# Designing a minibinder against a DUF305 protein

The target was a DUF305 domain-containing protein from Hyphomicrobium. The site was a helical surface where hydrophobic side chains lie among lysines and glutamates.

Target sequence: MKRHIILSLPAIALATGLAWAEAHDHRHHGHEAHTEHDHGKAGDTKSEATRAYEAANARMHDGMNAALTGDADVDFMKGMIPHHQGAIDMAKIVLKYGKDAETRKLAEEIIAAQTKEIVLMKEWLATRGAE

Starting 94-residue minibinder: MSKEEMLKIKEEIREKLEKMKENSDNLPDEEFFEVFDLMDDLFFKLKVFKPSAVPKFKEVFMLFIGVFEKYIKKGIDLKPYIQKVIDKLDEVKI

A model of the two together, with the target as the first chain:
């Protein structure tokens, strides 16, 4: 059973597209396409990109709010994984909705670099039984 | 149970890598993201159920990230690099 459904875009230490989130969410706001309507405002409807950025932000903060152990090394690694996943999620959003070549190139570079770092951080935690 | 599931994920990764190799001059970003997701899933399961395979699978994962790095630079023939990922994946014993 996958525990990742809630946590941000579940377990995705990896750069997973919004489509994965849409397919897997059971517990949290895993669908990036969720629309919050503010009825009564004159045509003031958030775009899909805005909603996706808000969801990525919320998942990142939820993951970073995990209880601290008091060990600075462990707490750094545990907090940086959801932080990096949030950056990757936002990079995927700009790859889906953005049009500027420079931002898209930076987003790809962010995904490559931070995916490597997440792999290393998860391994560091696993060798210490810290998750 | 979990061995069978891990073997199925490994095979799915392999199939996607073969297709990526065949279509290497026309890959969308999303195909990389799908493989990243499968590799993360298998990596997690190996850490729990077959930790002896983790070092080799980490090598596979890092090689695949390297393919993506070459992909984003453009102009690099990805076929030999994708083949290296496939060959290393075939060395992983579940």
């Amino acid at each position: 059973m996958k525990r990742h459904i809630i946590l941000s875009l579940p377990a995705i230490a990896l750069a997973t597209g919004l489509a994965w989130a849409e397919a897997h969410d059971h517990r949290h706001h895993g669908h990036e396409a969720h629309t919050e309507h503010d009825h009564g405002k004159a045509g003031d409807t958030k775009s899909e990109a805005t909603r996706a950025y808000e969801a990525a932000n919320a998942r990142m903060h939820d993951g970073m709010n995990a209880a601290l152990t008091g060990d600075a090394d462990v707490d750094f690694m545990k907090g940086m994984i959801p932080h990096h996943q949030g950056a990757i999620d936002m990079a995927k959003i700009v790859l889906k909705y953005g049009k500027d070549a420079e931002t898209r190139k930076l987003a790809e570079e962010i995904i490559a670099a931070q995916t490597k770092e997440i792999v290393l951080m998860k391994e560091w935690l696993a060798t210490r039984g810290a998750e | 149970m979990s061995k069978e599931e891990m073997l199925k994920i490994k095979e799915e990764i392999r199939e996607k890598l073969e297709k990526m190799k065949e279509n290497s001059d026309n890959l969308p970003d999303e195909e990389f993201f799908e493989v990243f997701d499968l590799m993360d899933d298998l990596f997690f399961k190996l850490k729990v159920f077959k930790p002896s395979a983790v070092p080799k699978f980490k090598e596979v994962f890092m090689l695949f990230i390297g393919v993506f790095e070459k992909y984003i630079k453009k102009g690099i023939d990805l076929k030999p690099y994708i083949q290296k990922v496939i060959d290393k994946l075939d060395e992983v014993k579940i």

The binder faced the site with helices 2 and 3. Each step edited the current lead, meaning the best binder up to that point. Every structure here, and every gain, loss or tie, was estimated by computation rather than measured.

## Step 1: Glu69 to Met

Changing Glu69 to Met was predicted to weaken binding. This helix 3 glutamate had formed a salt bridge with target Lys116, which methionine cannot do, and the variant could not be placed reliably.

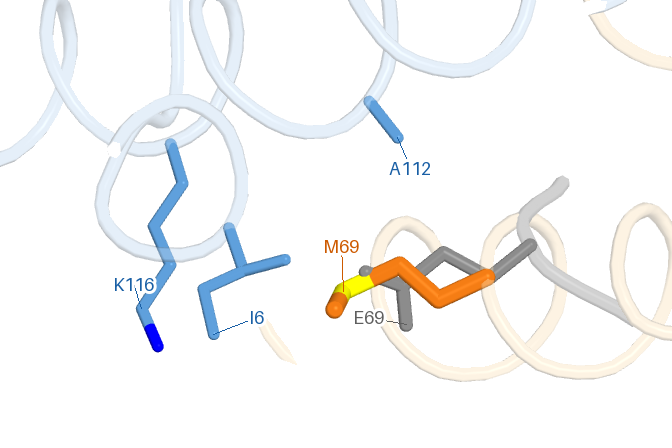
Glu69 to Met near target Ala112 and Lys116, with the old side chain gray, the new one orange and target residues blue. Dashes in these pictures mark polar contacts in a single prediction; some don't hold up in repeat predictions, and the text doesn't count them.

## Step 2: Asp29 to Ser, Glu69 to Lys

Together, Asp29 to Ser and Glu69 to Lys left predicted affinity about level. On helix 2, serine removed a negative charge near target Glu108, while Lys69 put a positive charge beside target Lys116. The two effects may have cancelled.

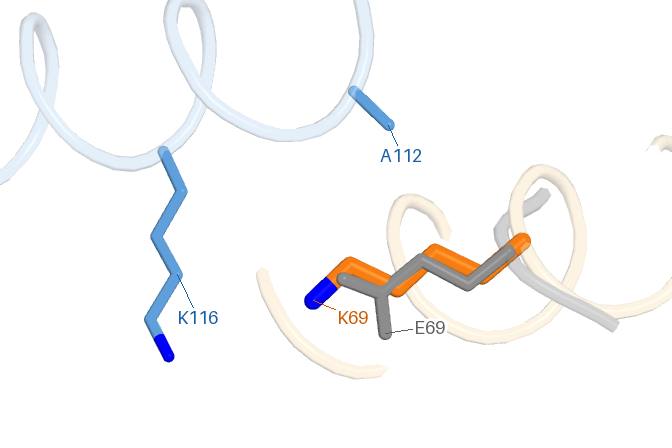
Glu69 to Lys beside target Ala112 and Lys116.

## Step 3: Phe33 to Ile

Phe33 to Ile made little difference in silico. The smaller helix 2 residue still met target Lys92 and Leu95 but missed Ile111. The binder shifted, trading a salt bridge to target Lys122 for one to Arg104, perhaps an even exchange.

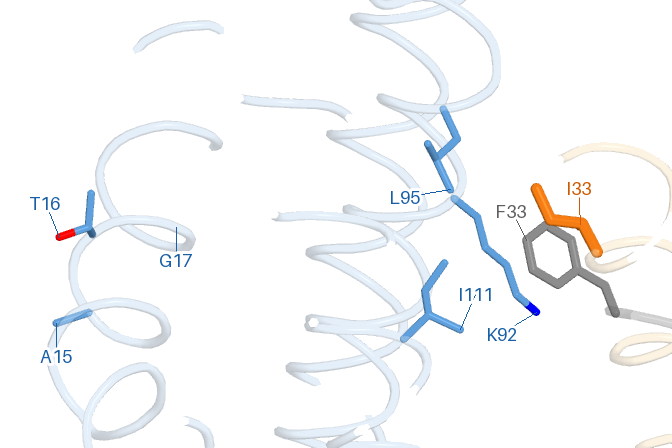
Phe33 to Ile with target Lys92, Leu95 and Ile111.

## Step 4: Ile72 to Arg

Predicted affinity was lower with Ile72 changed to Arg. The helix 3 isoleucine had rested against target Glu108 and Glu109. Although arginine complements their charge, no dependable binding arrangement emerged.

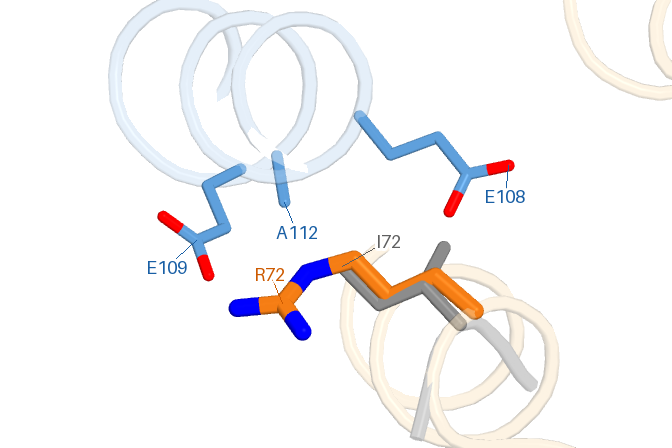
Ile72 to Arg near target Glu108 and Glu109.

## Step 5: Phe44 to Asp, Val48 to Lys

With Phe44 to Asp and Val48 to Lys, the design was predicted to bind far more tightly and became the current lead. Neither helix 2 position had touched the target consistently. Now Asp44 formed a salt bridge with target Lys122, which binder Phe43 also met, while Lys48 found no steady partner. The bridge is a plausible contributor, though the edits came together.

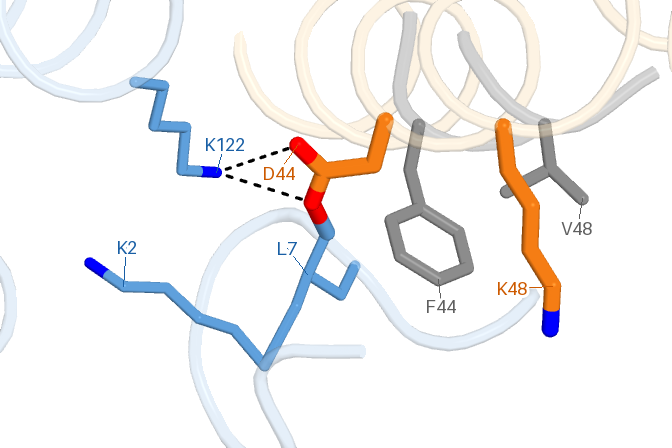
Phe44 to Asp and Val48 to Lys, with target Lys2, Leu7 and Lys122.

## Step 6: Ile72 to Lys

Ile72 to Lys roughly matched the current lead in silico. Lysine gained a salt bridge with target Glu108 but lost contact with Glu109 and approached the positive Arg104, possibly offsetting the benefit.

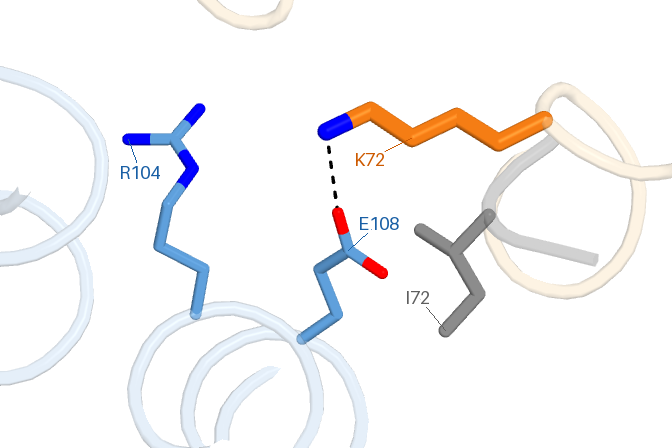
Ile72 to Lys near target Arg104 and Glu108, with the old binder overlaid on the new pose.

## Step 7: Phe68 to Leu

Phe68 to Leu was expected to reduce affinity sharply. The helix 3 ring had covered target Glu108, Ile111 and Ala112, and without it the binder's placement became uncertain. Leucine probably cannot fill the same space.

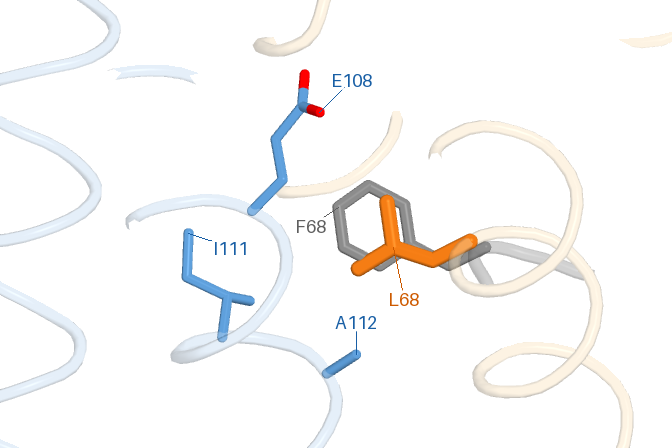
Phe68 to Leu with target Glu108, Ile111 and Ala112.

## Step 8: Lys58 to Ile

Predicted affinity barely moved when Lys58 was changed to Ile. This helix 3 position lost its salt bridge to target Glu123 but still touched that residue and now reached Val119. Hydrophobic contact may have compensated.

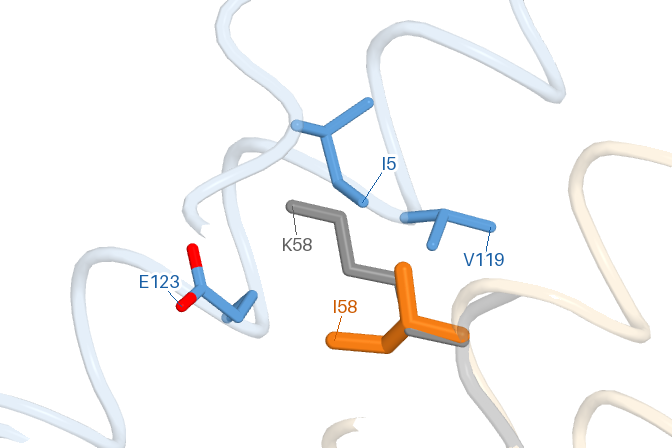
Lys58 to Ile near target Val119 and Glu123, with the old binder overlaid on the new pose.

## Step 9: Lys58 to Arg

Lys58 to Arg underperformed in silico. The binder shifted, but arginine kept both the packing and the salt bridge with target Glu123, so the contacts do not explain the loss.

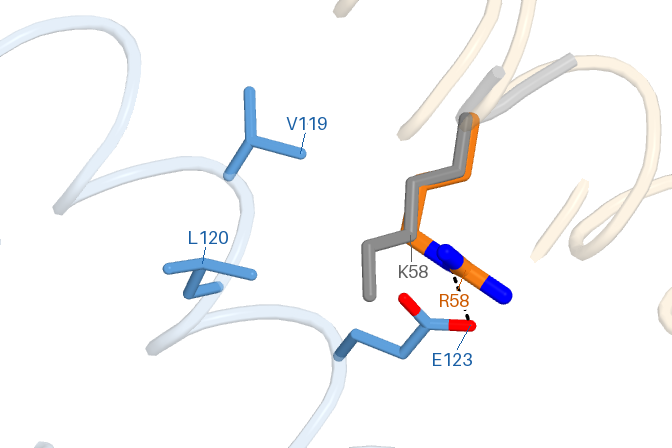
Lys58 to Arg beside target Val119, Leu120 and Glu123.

## Step 10: Asp29 to Glu, Glu69 to Arg

Combining Asp29 to Glu with Glu69 to Arg gave much lower predicted affinity. The modelled complex was unreliable, but repulsion is a possible cause: position 29 stayed negative near target Glu108, while position 69, formerly paired with target Lys116, turned positive.

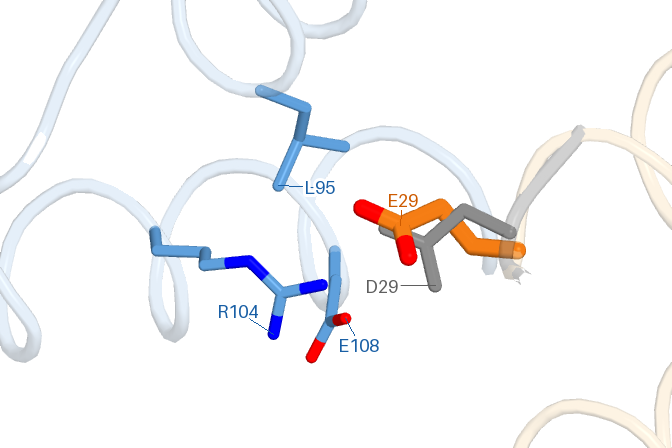
Asp29 to Glu near target Arg104 and Glu108, with the variant overlaid on the earlier pose.

## Step 11: Asp37 to Glu, Ile72 to Leu

The variant carrying Asp37 to Glu and Ile72 to Leu was predicted to bind more weakly. Glu37, on helix 2, preserved a salt bridge with target Lys92 but lost contact with Ala11. Leu72 kept target Glu108 but lost Glu109. Either edit could be responsible.

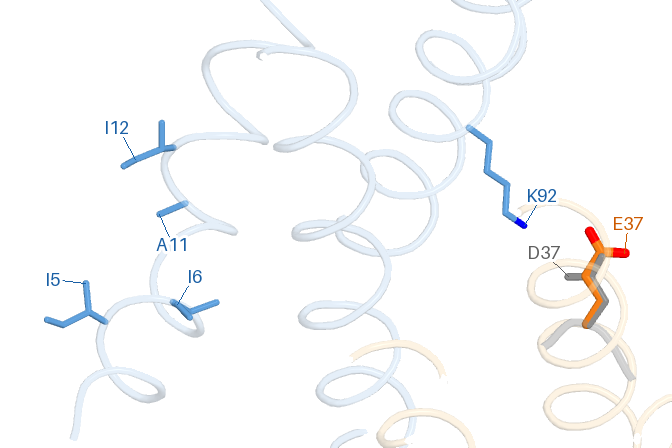
Asp37 to Glu with target Ala11 and Lys92.

## Step 12: Asp44 to Met

Changing Asp44 to Met lowered predicted affinity. Methionine lay against target Lys122 without pairing with its charge, and binder Phe43 lost touch with that lysine. This suggests that the aspartate's salt bridge mattered.

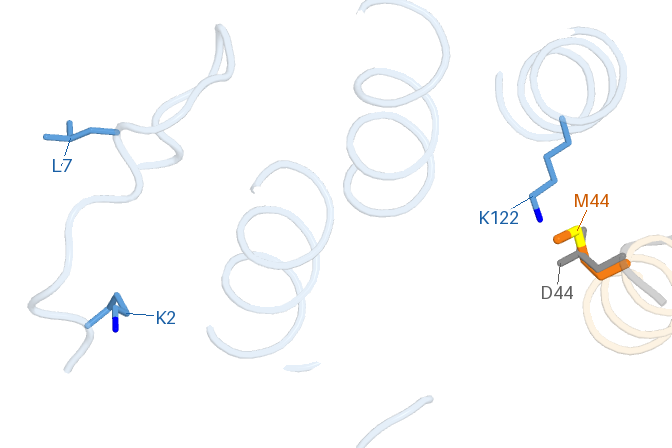
Asp44 to Met with target Lys2, Leu7 and Lys122.

## Step 13: Phe68 to Leu, Ile72 to Leu

Phe68 to Leu plus Ile72 to Leu underperformed heavily in silico. The original pair had spanned target Glu108, Glu109, Ile111 and Ala112, whereas the variant had no trustworthy placement. Losing the ring, already costly alone, could account for this.

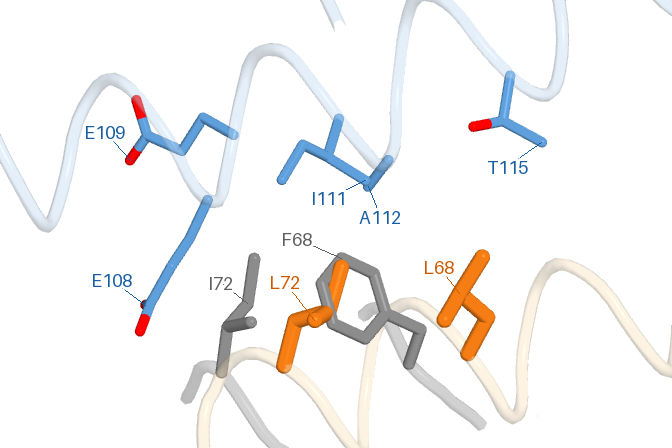
Phe68 to Leu and Ile72 to Leu near target Glu108, Glu109, Ile111 and Ala112.

## Step 14: Lys47 to Met

Lys47 to Met was expected to enhance affinity and was carried into the current lead. Both side chains reached from helix 2 to target Lys122 and Ala126. Methionine may fit better because it offers similar reach without bringing a positive charge toward a lysine.

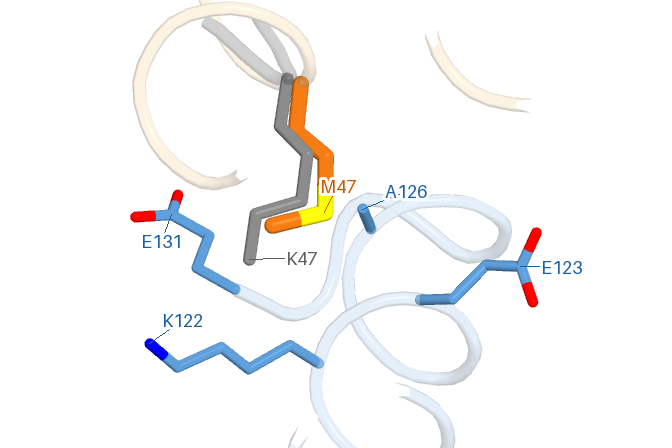
Lys47 to Met beside target Lys122 and Ala126.

## Step 15: Asp29 to Tyr

Asp29 to Tyr outperformed the current lead in silico and was kept. Aspartate had sat near the similarly charged target Glu108. Tyrosine hydrogen-bonded to that glutamate and leaned against both it and Leu95, apparently turning repulsion into useful contact.

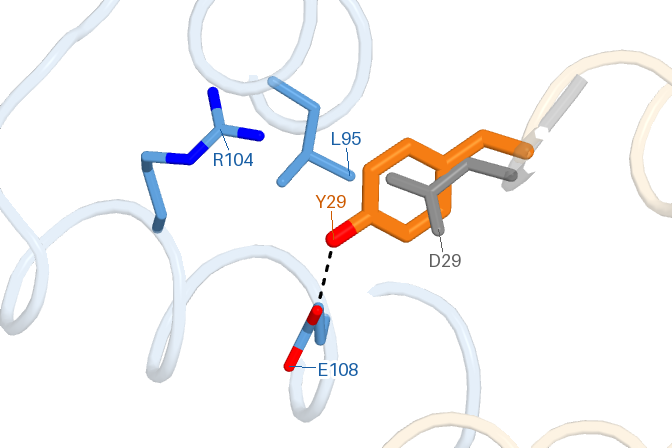
Asp29 to Tyr with target Leu95, Arg104 and Glu108.

## Step 16: Phe43 to Lys

Predicted affinity fell with Phe43 changed to Lys. The helix 2 position still touched target Val119, but binder Met47 lost contact with target Lys122. A charged side chain is probably a poorer partner for valine than an aromatic ring.

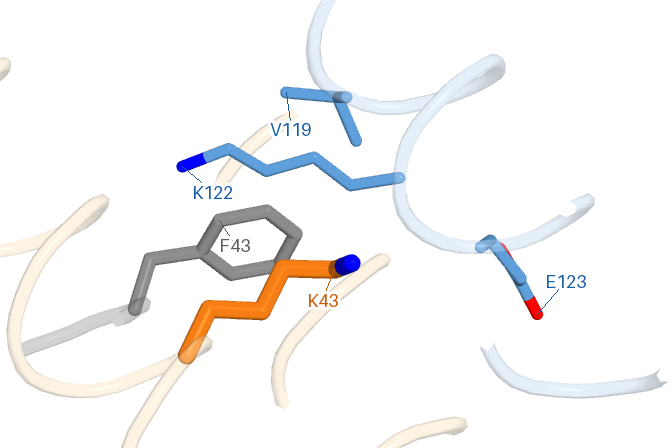
Phe43 to Lys near target Val119, Lys122 and Glu123.

## Step 17: Ile72 to Phe

Ile72 to Phe was predicted to weaken binding. Either residue touched target Glu108, but binder Tyr29 now left that glutamate and hydrogen-bonded to the backbone of target Leu95. The larger ring may have displaced it.

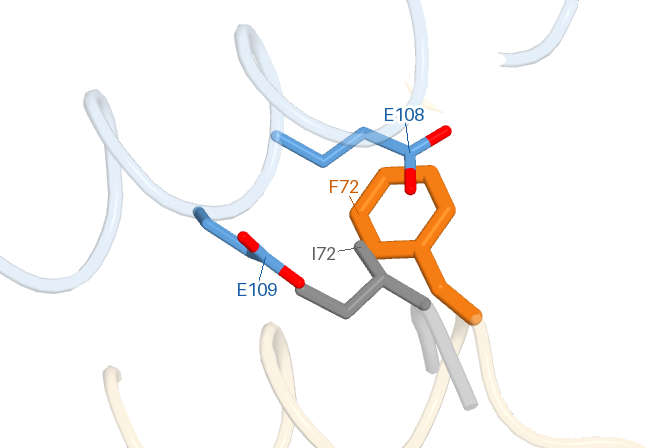
Ile72 to Phe beside target Glu108 and Glu109.

## Step 18: Tyr29 to Arg, Asp44 to Phe

Tyr29 to Arg with Asp44 to Phe was expected to reduce affinity. Arg29 replaced the hydrogen bond to target Glu108 with a salt bridge but sat near target Arg104. Phe44 gave up the bridge to target Lys122. Their separate effects were unresolved.

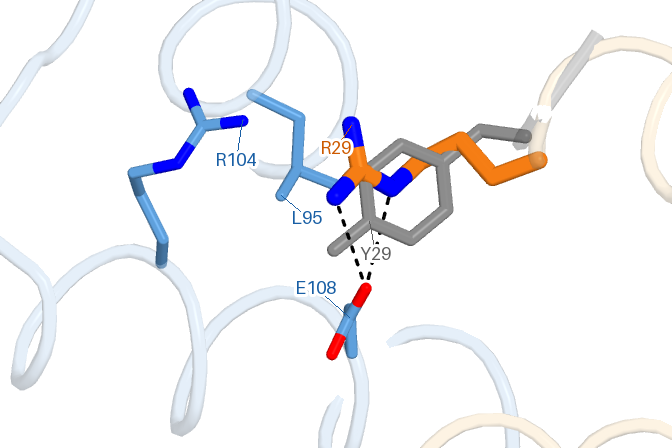
Tyr29 to Arg near target Leu95, Arg104 and Glu108, with the old binder overlaid on the new pose.

## The resulting design

The best design came from step 15 and carried Phe44 to Asp, Val48 to Lys, Lys47 to Met and Asp29 to Tyr. It was predicted to bind far more tightly than the start, with a confidently modelled interface.

Final sequence: MSKEEMLKIKEEIREKLEKMKENSDNLPYEEFFEVFDLMDDLFDKLMKFKPSAVPKFKEVFMLFIGVFEKYIKKGIDLKPYIQKVIDKLDEVKI

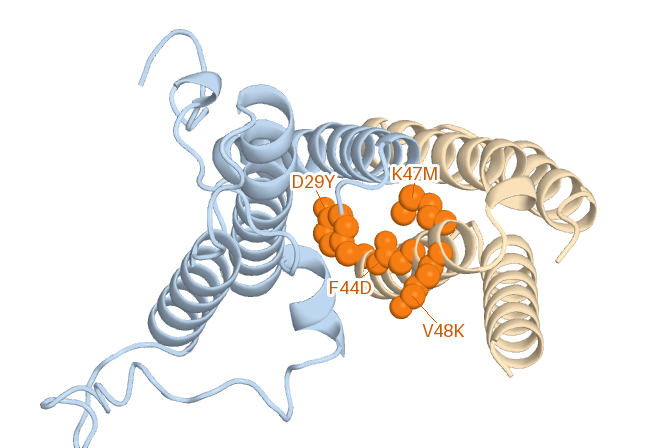
The final complex, with the target pale blue, the binder pale orange and side chains that differ from the start as orange spheres.

## What this target wants

The predictions favor a hydrophobic center, with binder Phe33, Phe36, Phe43, Phe61, Met62, Ile65 and Phe68 covering the target stretch from Ile111 to Leu120. Aromatic rings were preferred at binder positions 43 and especially 68, while 33 tolerated isoleucine.

Around that center, they favor binder Asp40 and Asp44 paired with target Lys122, a neutral Met47 alongside, and Tyr29 hydrogen-bonding to target Glu108. Binder Glu69 complemented target Lys116, and binder positions 58 and 72 each accepted isoleucine or lysine.

In the binder, the predictions argue against leucine at 68, lysine at 43, methionine at 44 or 69, phenylalanine at 72, and arginine at 58 or 72, even though both of those positions face target glutamates.